Biochemist: What are the target and the starting design?

The target, a bacterial HMA domain-containing protein: MTNFFLFQLIVFFISINSFAQTKSTKIIVDGVCMMCEERIEKNIIGLKGVKLANWNLENRILKLVYNEKKISLDEIHKFLASIGHDTNKEIASNQAYNLLDPCCQYRDVQVVKDHGLDRKPIHGSNKKEQ

The starting design, an 86-residue minibinder: LQFLINEVKYLVEVAKKEGSKELIEEILMYLPYLDIFMEDYEDYVDEEEKKGNKEFAKEEKEKLYEFKVTVNQARIILLKMLPELQ

Modelled complex:
């Protein structure tokens, strides 16, 4: 009884509101290795409002569960780009991308080949910087 | 906060050893409530930072980050295990 009283009471009373605010979605995030997976997931889960971040190396899909009242999907896209990872909607600046560890530089064909993959960046080299 | 981190890690280790579908599902139903707690605690820490308690806020944000990572990893592991069980 006493071992569970505090956390059970807290969980029971507040759960209803939070479930109504939760969104589940999938976005595409570029990356090339298990270090990219760890980097993407650990950075995203640290954002206020994000509850699940699971990035799949095989198909580059990031599964997200988040509280849309605390963070928007657009903010998540922009954050990923700010730490150097292209998404289906945002392109990382060359500055942010170049700060990635060499093994995570997913735009470099040789890096992709070194990981045993044969695929192109989700965005080509044709970026508009107007 | 460390108590909850240790509890989640312990539950995952038990699930790995026992492999019980019922246990894994029970843990997975528990984790969303920890998500709610983490959000509320994060707000509390932000409030303390605004009051000038910056050392406390820095320490608690580091612990909170570890907690969020721990729960995320637990959920991923348990969701991978669930389809493999009868």
């Amino acid at each position: 009884m006493t071992n569970f009283f505090l956390f059970q009471l807290i969980v029971f009373f507040i759960s209803i509101n939070s479930f109504a605010q939760t969104k589940s979605t999938k976005i595409i995030v570029d990356g090339v290795c298990m270090m990219c997976e760890e980097r993407i997931e650990k950075n995203i889960i640290g954002l206020k409002g994000v509850k699940l971040a699971n990035w799949n190396l095989e198909n580059r899909i990031l599964k997200l569960v988040y509280n849309e009242k605390k963070i928007s999907l657009d903010e998540i896209h922009k954050f990923l780009a700010s730490i150097g990872h292209d998404t289906n909607k945002e392109i990382a600046s060359n500055q942010a991308y170049n700060l990635l560890d060499p093994c995570c530089q997913y735009r470099d064909v040789q890096v992709v080949k070194d990981h045993g993959l044969d695929r192109k960046p989700i965005h080509g080299s044709n970026k508009k910087e107007q | 906060l460390q108590f909850l981190i240790n509890e989640v890690k312990y539950l995952v280790e038990v699930a790995k050893k026992e492999g019980s579908k019922e246990l894994i599902e029970e843990i997975l139903m528990y984790l969303p409530y920890l998500d709610i707690f983490m959000e509320d605690y994060e707000d509390y820490v932000d409030e303390e930072e605004k009051k000038g308690n910056k050392e406390f806020a820095k320490e608690e944000k580091e612990k909170l980050y570890e907690f969020k990572v721990t729960v995320n990893q637990a959920r991923i592991i348990l969701l991978k295990m669930l389809p493999e069980l009868q």

Structural biologist: The binder sits against the target through its second and third helices. Helix 2 presents acidic residues to target Lys48, Lys51 and Lys70, while its Pro32 and Tyr33 touch target Phe19 and Val11. Helix 3 lies along the target helix carrying Lys42 and Ile45, and the strand from Lys51 to Asn54. All structures and binding effects here are computed, and none has been tested experimentally.

Biochemist: Taking the best design so far as the baseline each time, how does Glu7Arg + Ile36Tyr affect the favourability of binding?

Structural biologist: It is predicted to be essentially unaffected. Binder position 7, on helix 1, stays clear of the target, and position 36, on helix 2, trades a faint contact with target Ser15 for one with Lys51. Binder Asn72 gains contact with target Ala53, and Pro32 loses target Phe19. The baseline stays.

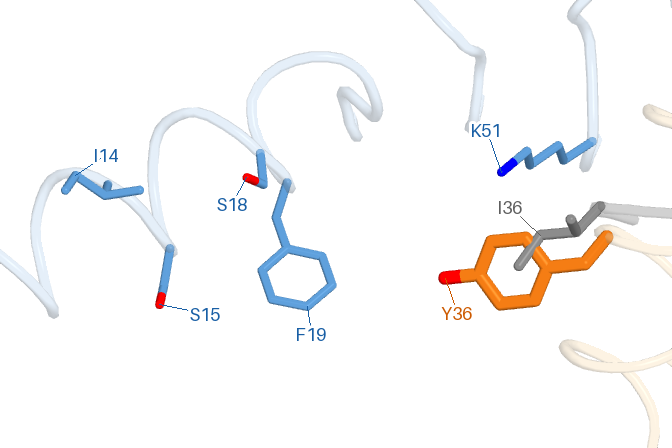
Ile36Tyr near target Ser15, Phe19 and Lys51, with the old side chain gray, the new one orange and target residues blue. Each close-up shows one of several predicted models, with close polar atoms joined by dashes; the description keeps to bonds found in a majority of the models.

Biochemist: Is Arg75Lys harmful or helpful?

Structural biologist: Helpful, the prediction says, and this mutant becomes the baseline. On helix 3, either side chain hydrogen-bonds to the backbone of target Lys51 and rests against Leu52. Binder Lys68 actually loses its hydrogen bonds to the target backbone, so the contacts don't explain the gain. Perhaps lysine's compact ammonium group fits beside the strand more easily than arginine's broad guanidinium.

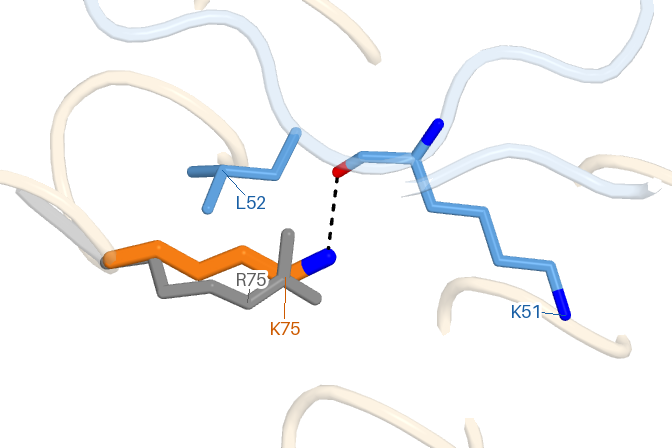
Arg75Lys beside target Lys51 and Leu52.

Biochemist: Should I prioritize Pro32Gly + Tyr33Glu + Lys51Ser + Lys63Ala when choosing binders to make?

Structural biologist: Yes, predicted binding rises, and all four are carried forward. None of these binder positions, three on helix 2 and one on helix 3, holds a lasting target contact just before or after the change. Binder Lys68 regains its hydrogen bonds, while Asn72 loses contact with target Leu52. Shedding positive charge may suit this lysine-rich site, but no single replacement can be credited.

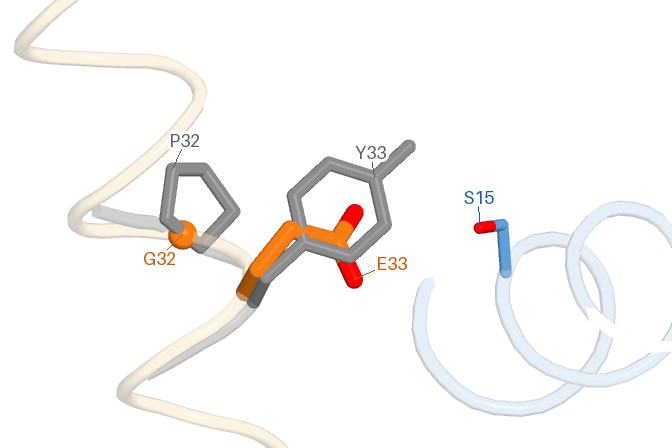
Pro32Gly and Tyr33Glu near target Ser15, with the old binder laid onto the new pose.

Biochemist: What does Lys68Val do to the favourability of binding?

Structural biologist: It goes down sharply in the prediction, so lysine stays. From helix 3, Lys68 lies against target Ile45 and hydrogen-bonds to the backbone of Ile45 and Leu47, where a target helix ends. Such helix ends expose carbonyl oxygens that welcome a positive group. Valine still touches Ile45 but has neither the charge nor the reach, which probably accounts for the loss.

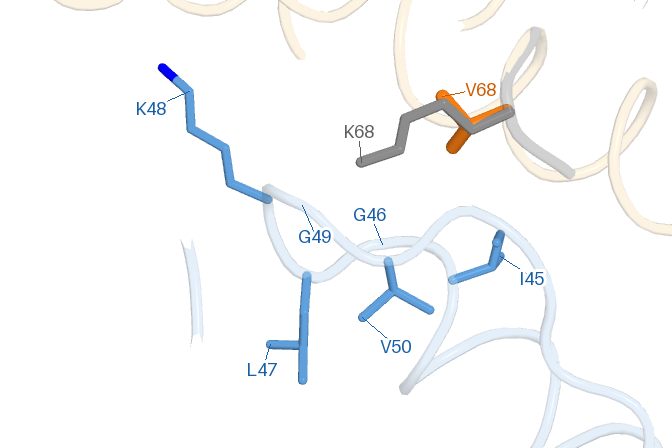
Lys68Val beside the target stretch from Ile45 to Val50.

Biochemist: Does Ile36Val + Gln73Glu help or hurt?

Structural biologist: Neither, going by the model, and the baseline holds. Binder position 36 has no persistent contact with either side chain, and position 73, on helix 3, only grazes target Lys42 before and after.

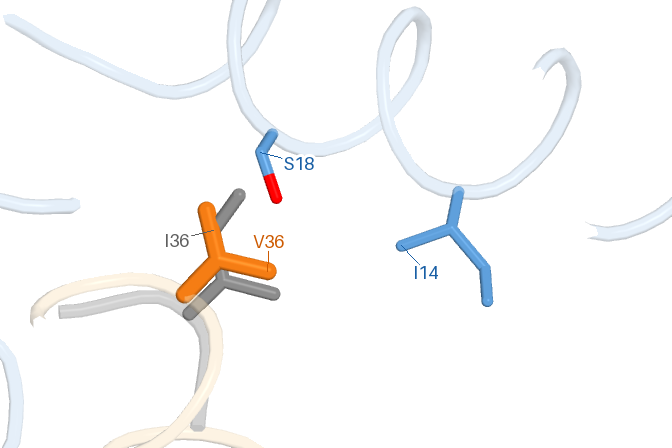
Ile36Val near target Ile14 and Ser18.

Biochemist: Should Asp43Glu be a priority?

Structural biologist: Not particularly; expected binding is about unchanged, so aspartate stays. On helix 2, Asp43 forms salt bridges with target Lys48 and Lys70, whereas the longer glutamate only brushes Lys70. Binder Lys68 loses its hydrogen bonds too. That these losses cost so little suggests that keeping negative charge nearby may matter more than the exact pairing.

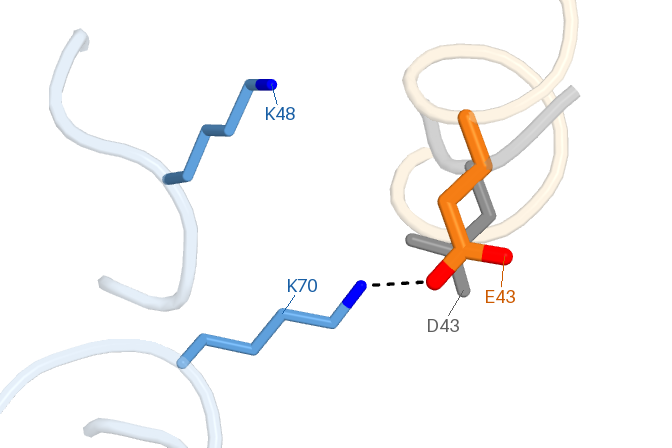
Asp43Glu with target Lys48 and Lys70.

Biochemist: How is binding affected by Gln73Glu alone?

Structural biologist: It is predicted to stay much the same, and the mutant isn't kept. An acid near target Lys42 sounds attractive, but the glutamate, like the glutamine, only skims it and forms no salt bridge.

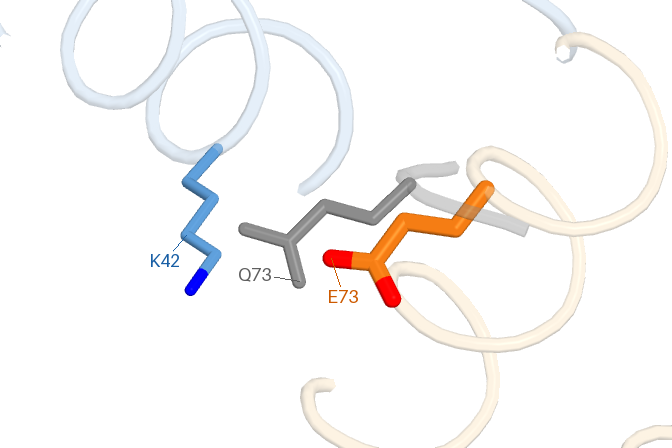
Gln73Glu near target Lys42.

Biochemist: Is the binder replacement Glu48Gln harmful or helpful?

Structural biologist: Neither, as modelled. This helix 2 position makes no regular target contact in either form, so its charge seems dispensable. The baseline is unchanged.

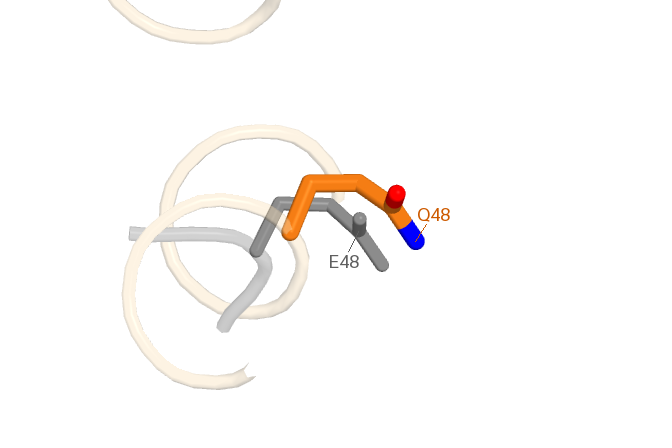
Glu48Gln, with no target residue close enough to draw.

Biochemist: Would you prioritize Ala15Gly?

Structural biologist: There's no particular reason to; predicted binding holds level, and alanine stays. The position is on helix 1, away from the interface. Glycine generally makes helices less stable, but no penalty is evident here.

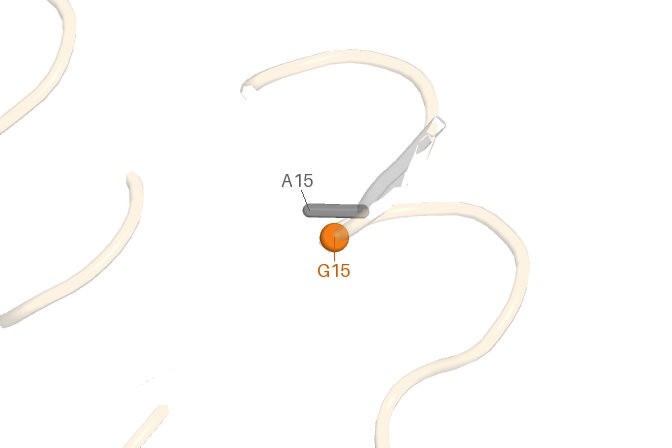
Ala15Gly, with no target residue within drawing range.

Biochemist: How does Asp35Gly + Lys75Arg change the favourability of binding?

Structural biologist: It goes down in the model, so both are dropped. Binder Asp35, on helix 2, leans against target Lys51, and glycine gives that up. Arginine keeps the same contacts as lysine at 75, and binder Glu39 gains contact with target Lys70. The earlier comparison at 75 suggests arginine bears some of the cost, so the share due to Asp35Gly is uncertain.

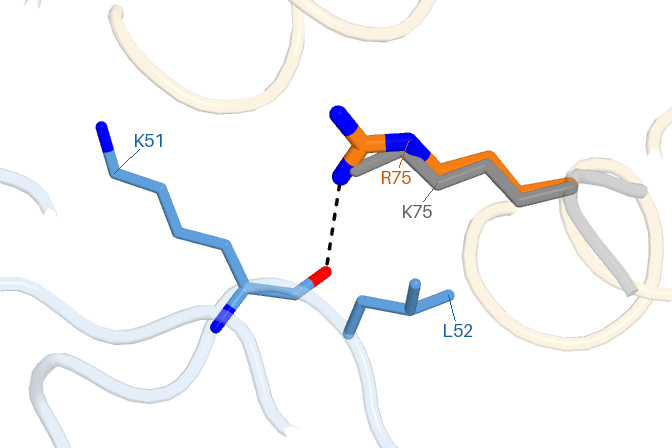
Lys75Arg beside target Lys51 and Leu52.

Biochemist: Is Lys75Trp helpful or harmful?

Structural biologist: Harmful, according to the prediction, and lysine is retained. Tryptophan still lies against target Leu52 but loses the hydrogen bond to the Lys51 backbone. Binder Asp35 gains a salt bridge with target Lys51, evidently without making up the difference. I infer that the strand favors a slender, flexible donor over a bulky ring.

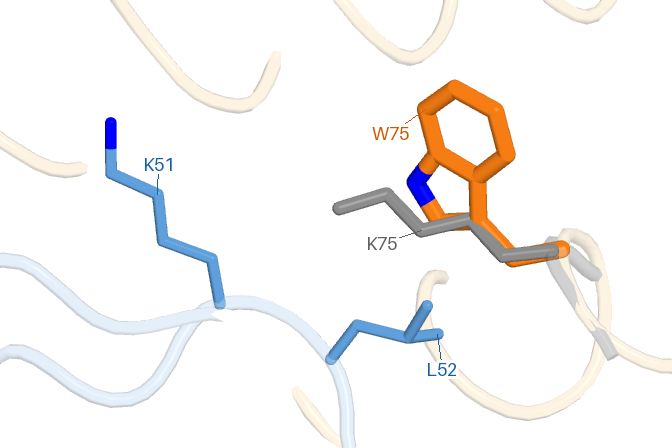
Lys75Trp beside target Lys51 and Leu52.

Biochemist: Should I put Glu39Leu high on my list?

Structural biologist: No, deprioritize it; predicted binding falls, and the baseline stands. Glu39, on helix 2, makes a salt bridge with target Lys51 and a hydrogen bond to Asn67. Leucine can make neither, and has only glancing contact with target Gly49 and Asn67. A greasy side chain seems poorly matched to this polar patch.

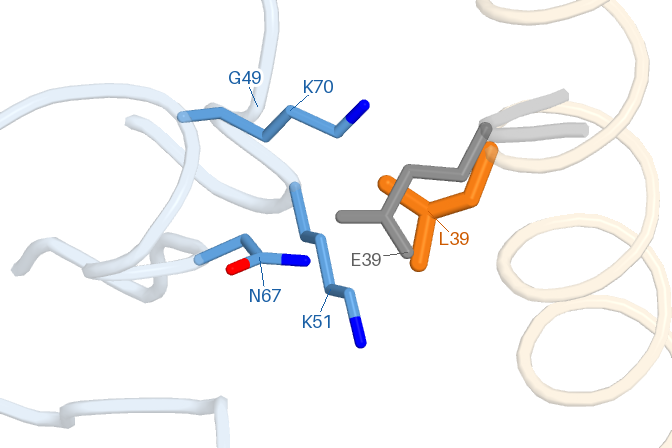
Glu39Leu among target Gly49, Lys51, Asn67 and Lys70.

Biochemist: What happens to the favourability of binding with Lys68Tyr?

Structural biologist: It drops steeply in the prediction, so lysine stays again. Tyrosine loses the backbone hydrogen bonds to target Ile45 and Leu47 and hardly reaches Ile45 at all. With valine also faring badly, the likely requirement is a long, flexible, positive side chain, which neither a ring nor a hydroxyl replaces.

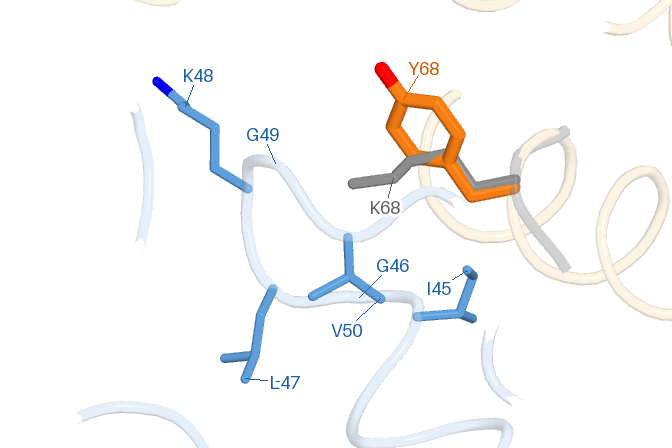
Lys68Tyr beside the target stretch from Ile45 to Val50.

Biochemist: Is Ile36Leu + Glu42Arg + Tyr65His + Leu79Tyr harmful or helpful?

Structural biologist: Harmful, as computed, and none is kept. On helix 2, Leu36 now grazes target Lys51, while Arg42 gives up the glutamate's contact with target Lys48 and just brushes Gly46. On helix 3, His65 keeps the tyrosine's contact and backbone hydrogen bond with target Lys42 but loses Gly46, and Tyr79 sits more firmly against target Leu52.

The pose also shifts: binder Glu39 loses its hydrogen bond to target Asn67 and takes over the Lys70 salt bridge from Asp43. Putting arginine near target Lys48 may be unfavourable, but the causes can't be separated.

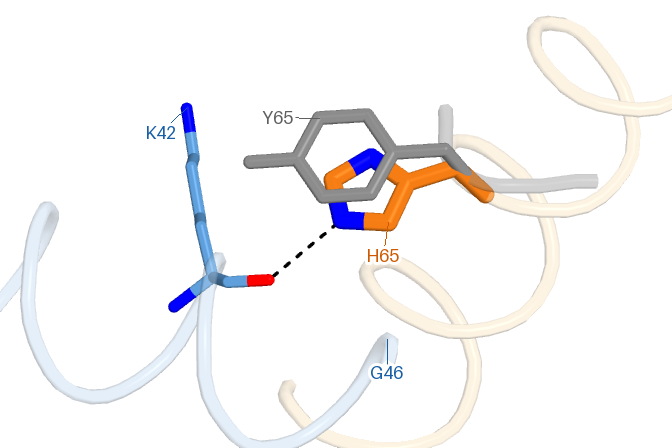
Tyr65His beside target Lys42 and Gly46.

Biochemist: Should I prioritize Phe3His + Phe67Leu?

Structural biologist: Yes, binding is predicted to rise, and this becomes the baseline. Neither binder position, on helices 1 and 3 respectively, holds a target contact before or after, and Lys68 loses its backbone hydrogen bonds. The contacts therefore don't explain the gain, which might come from the binder's own packing. It also shows that those hydrogen bonds can't be the whole reason lysine suits position 68.

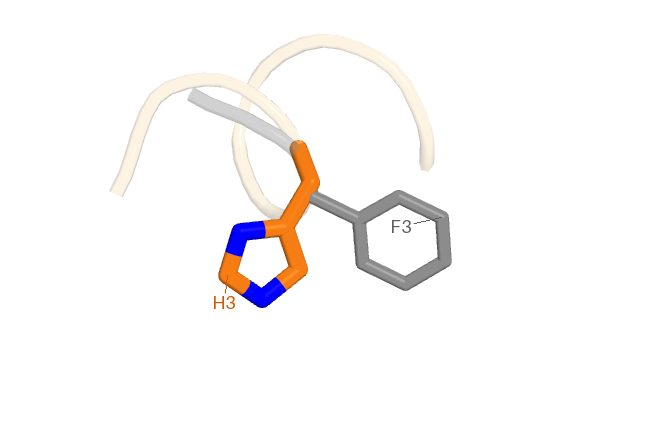
Phe3His, with no target residue near enough to show.

Biochemist: How does Asp46Ser + Ile76Trp affect the favourability of binding?

Structural biologist: It goes far down in the model, and both are discarded. Serine on helix 2 removes the salt bridge from Asp46 to target Lys48. On helix 3, tryptophan extends isoleucine's contact with target Asn54 to Leu52 and Lys63, but binder Lys68 comes away from target Ile45. The lost charge, the added bulk or both could be responsible.

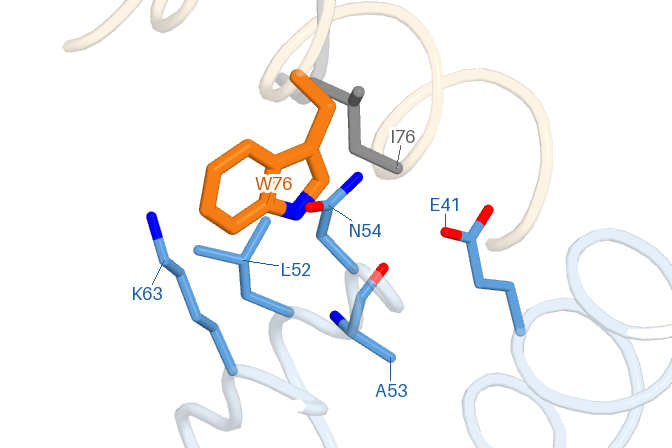
Ile76Trp among target Glu41, Leu52, Ala53, Asn54 and Lys63.

Biochemist: Does Ile36Val by itself help or hurt?

Structural biologist: Neither, the prediction suggests, so isoleucine stays. Neither side chain engages the target consistently, in keeping with a tolerant position at the edge of the interface.

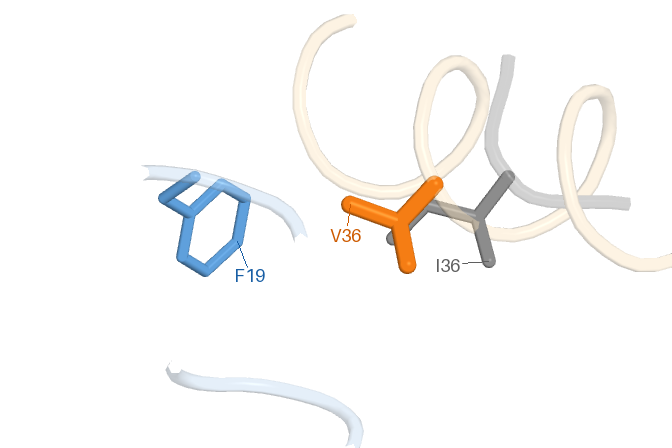
Ile36Val near target Phe19.

Biochemist: Should I prioritize Lys75Glu + Leu79Val?

Structural biologist: No, predicted binding falls heavily, and the baseline stays. Glutamate loses the hydrogen bond to the target Lys51 backbone and keeps only a light touch on Lys51 and Leu52. Valine loses leucine's slight contact with target Leu52. Binder Lys68 recovers its hydrogen bonds, to little avail. I suspect the glutamate most, since a carboxylate can't donate to a backbone carbonyl, though the two replacements aren't separated.

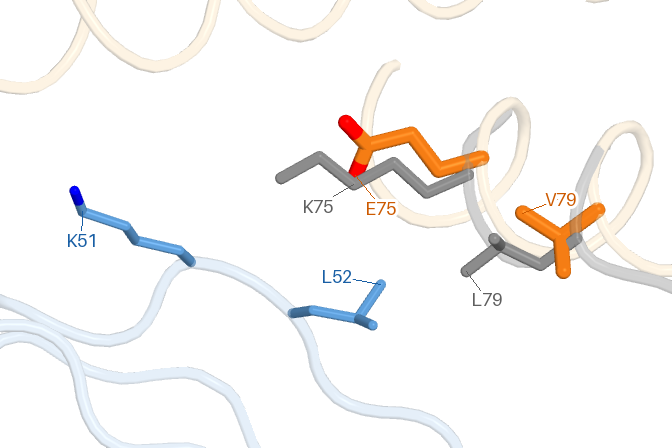
Lys75Glu and Leu79Val near target Lys51 and Leu52.

Biochemist: Which design is best overall?

Structural biologist: The one carrying Phe3His + Pro32Gly + Tyr33Glu + Lys51Ser + Lys63Ala + Phe67Leu + Arg75Lys. It is predicted to bind far better than the start, and its modelled interface is confident.

Its sequence: LQHLINEVKYLVEVAKKEGSKELIEEILMYLGELDIFMEDYEDYVDEEEKSGNKEFAKEEKEALYELKVTVNQAKIILLKMLPELQ

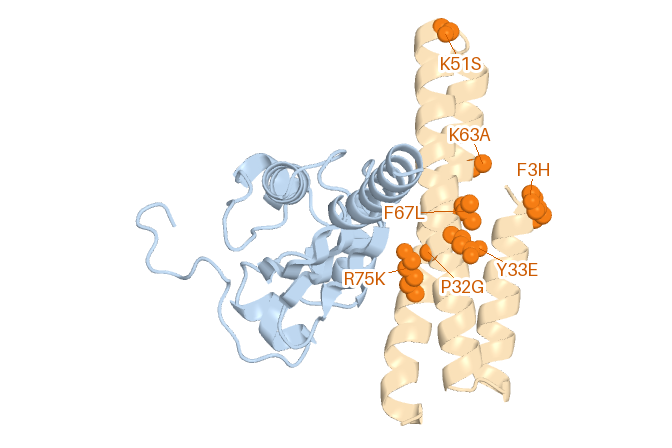
The final complex, with the target pale blue, the binder pale orange and side chains that differ from the start as orange spheres.

Biochemist: So what does this target want from a binder?

Structural biologist: On helix 3, the predictions favor lysine at 68, against target Ile45 at the helix end, and lysine at 75, bonding to the target Lys51 backbone beside Leu52. Around them, binder Tyr65 and Val69 meet target Lys42, Asn72 touches Ile45 and bonds to the Ala53 backbone, and Ile76 rests on Asn54, although none of these is varied alone.

On helix 2, they favor an acidic face, with Glu39 bonding to target Asn67, Asp35 against Lys51, and Glu42, Asp43 and Asp46 around Lys48, Asp43 also reaching Lys70. Position 43 tolerates glutamate, and 36 and 73 accept conservative changes. Positions away from the interface can matter too, for reasons the contacts don't reveal.

The predictions argue against valine or tyrosine at 68, arginine or tryptophan at 75, and leucine at 39. Less certainly, because they come only in combinations, they also disfavor an acid at 75, tryptophan at 76, and removing the acids at 35, 42 or 46.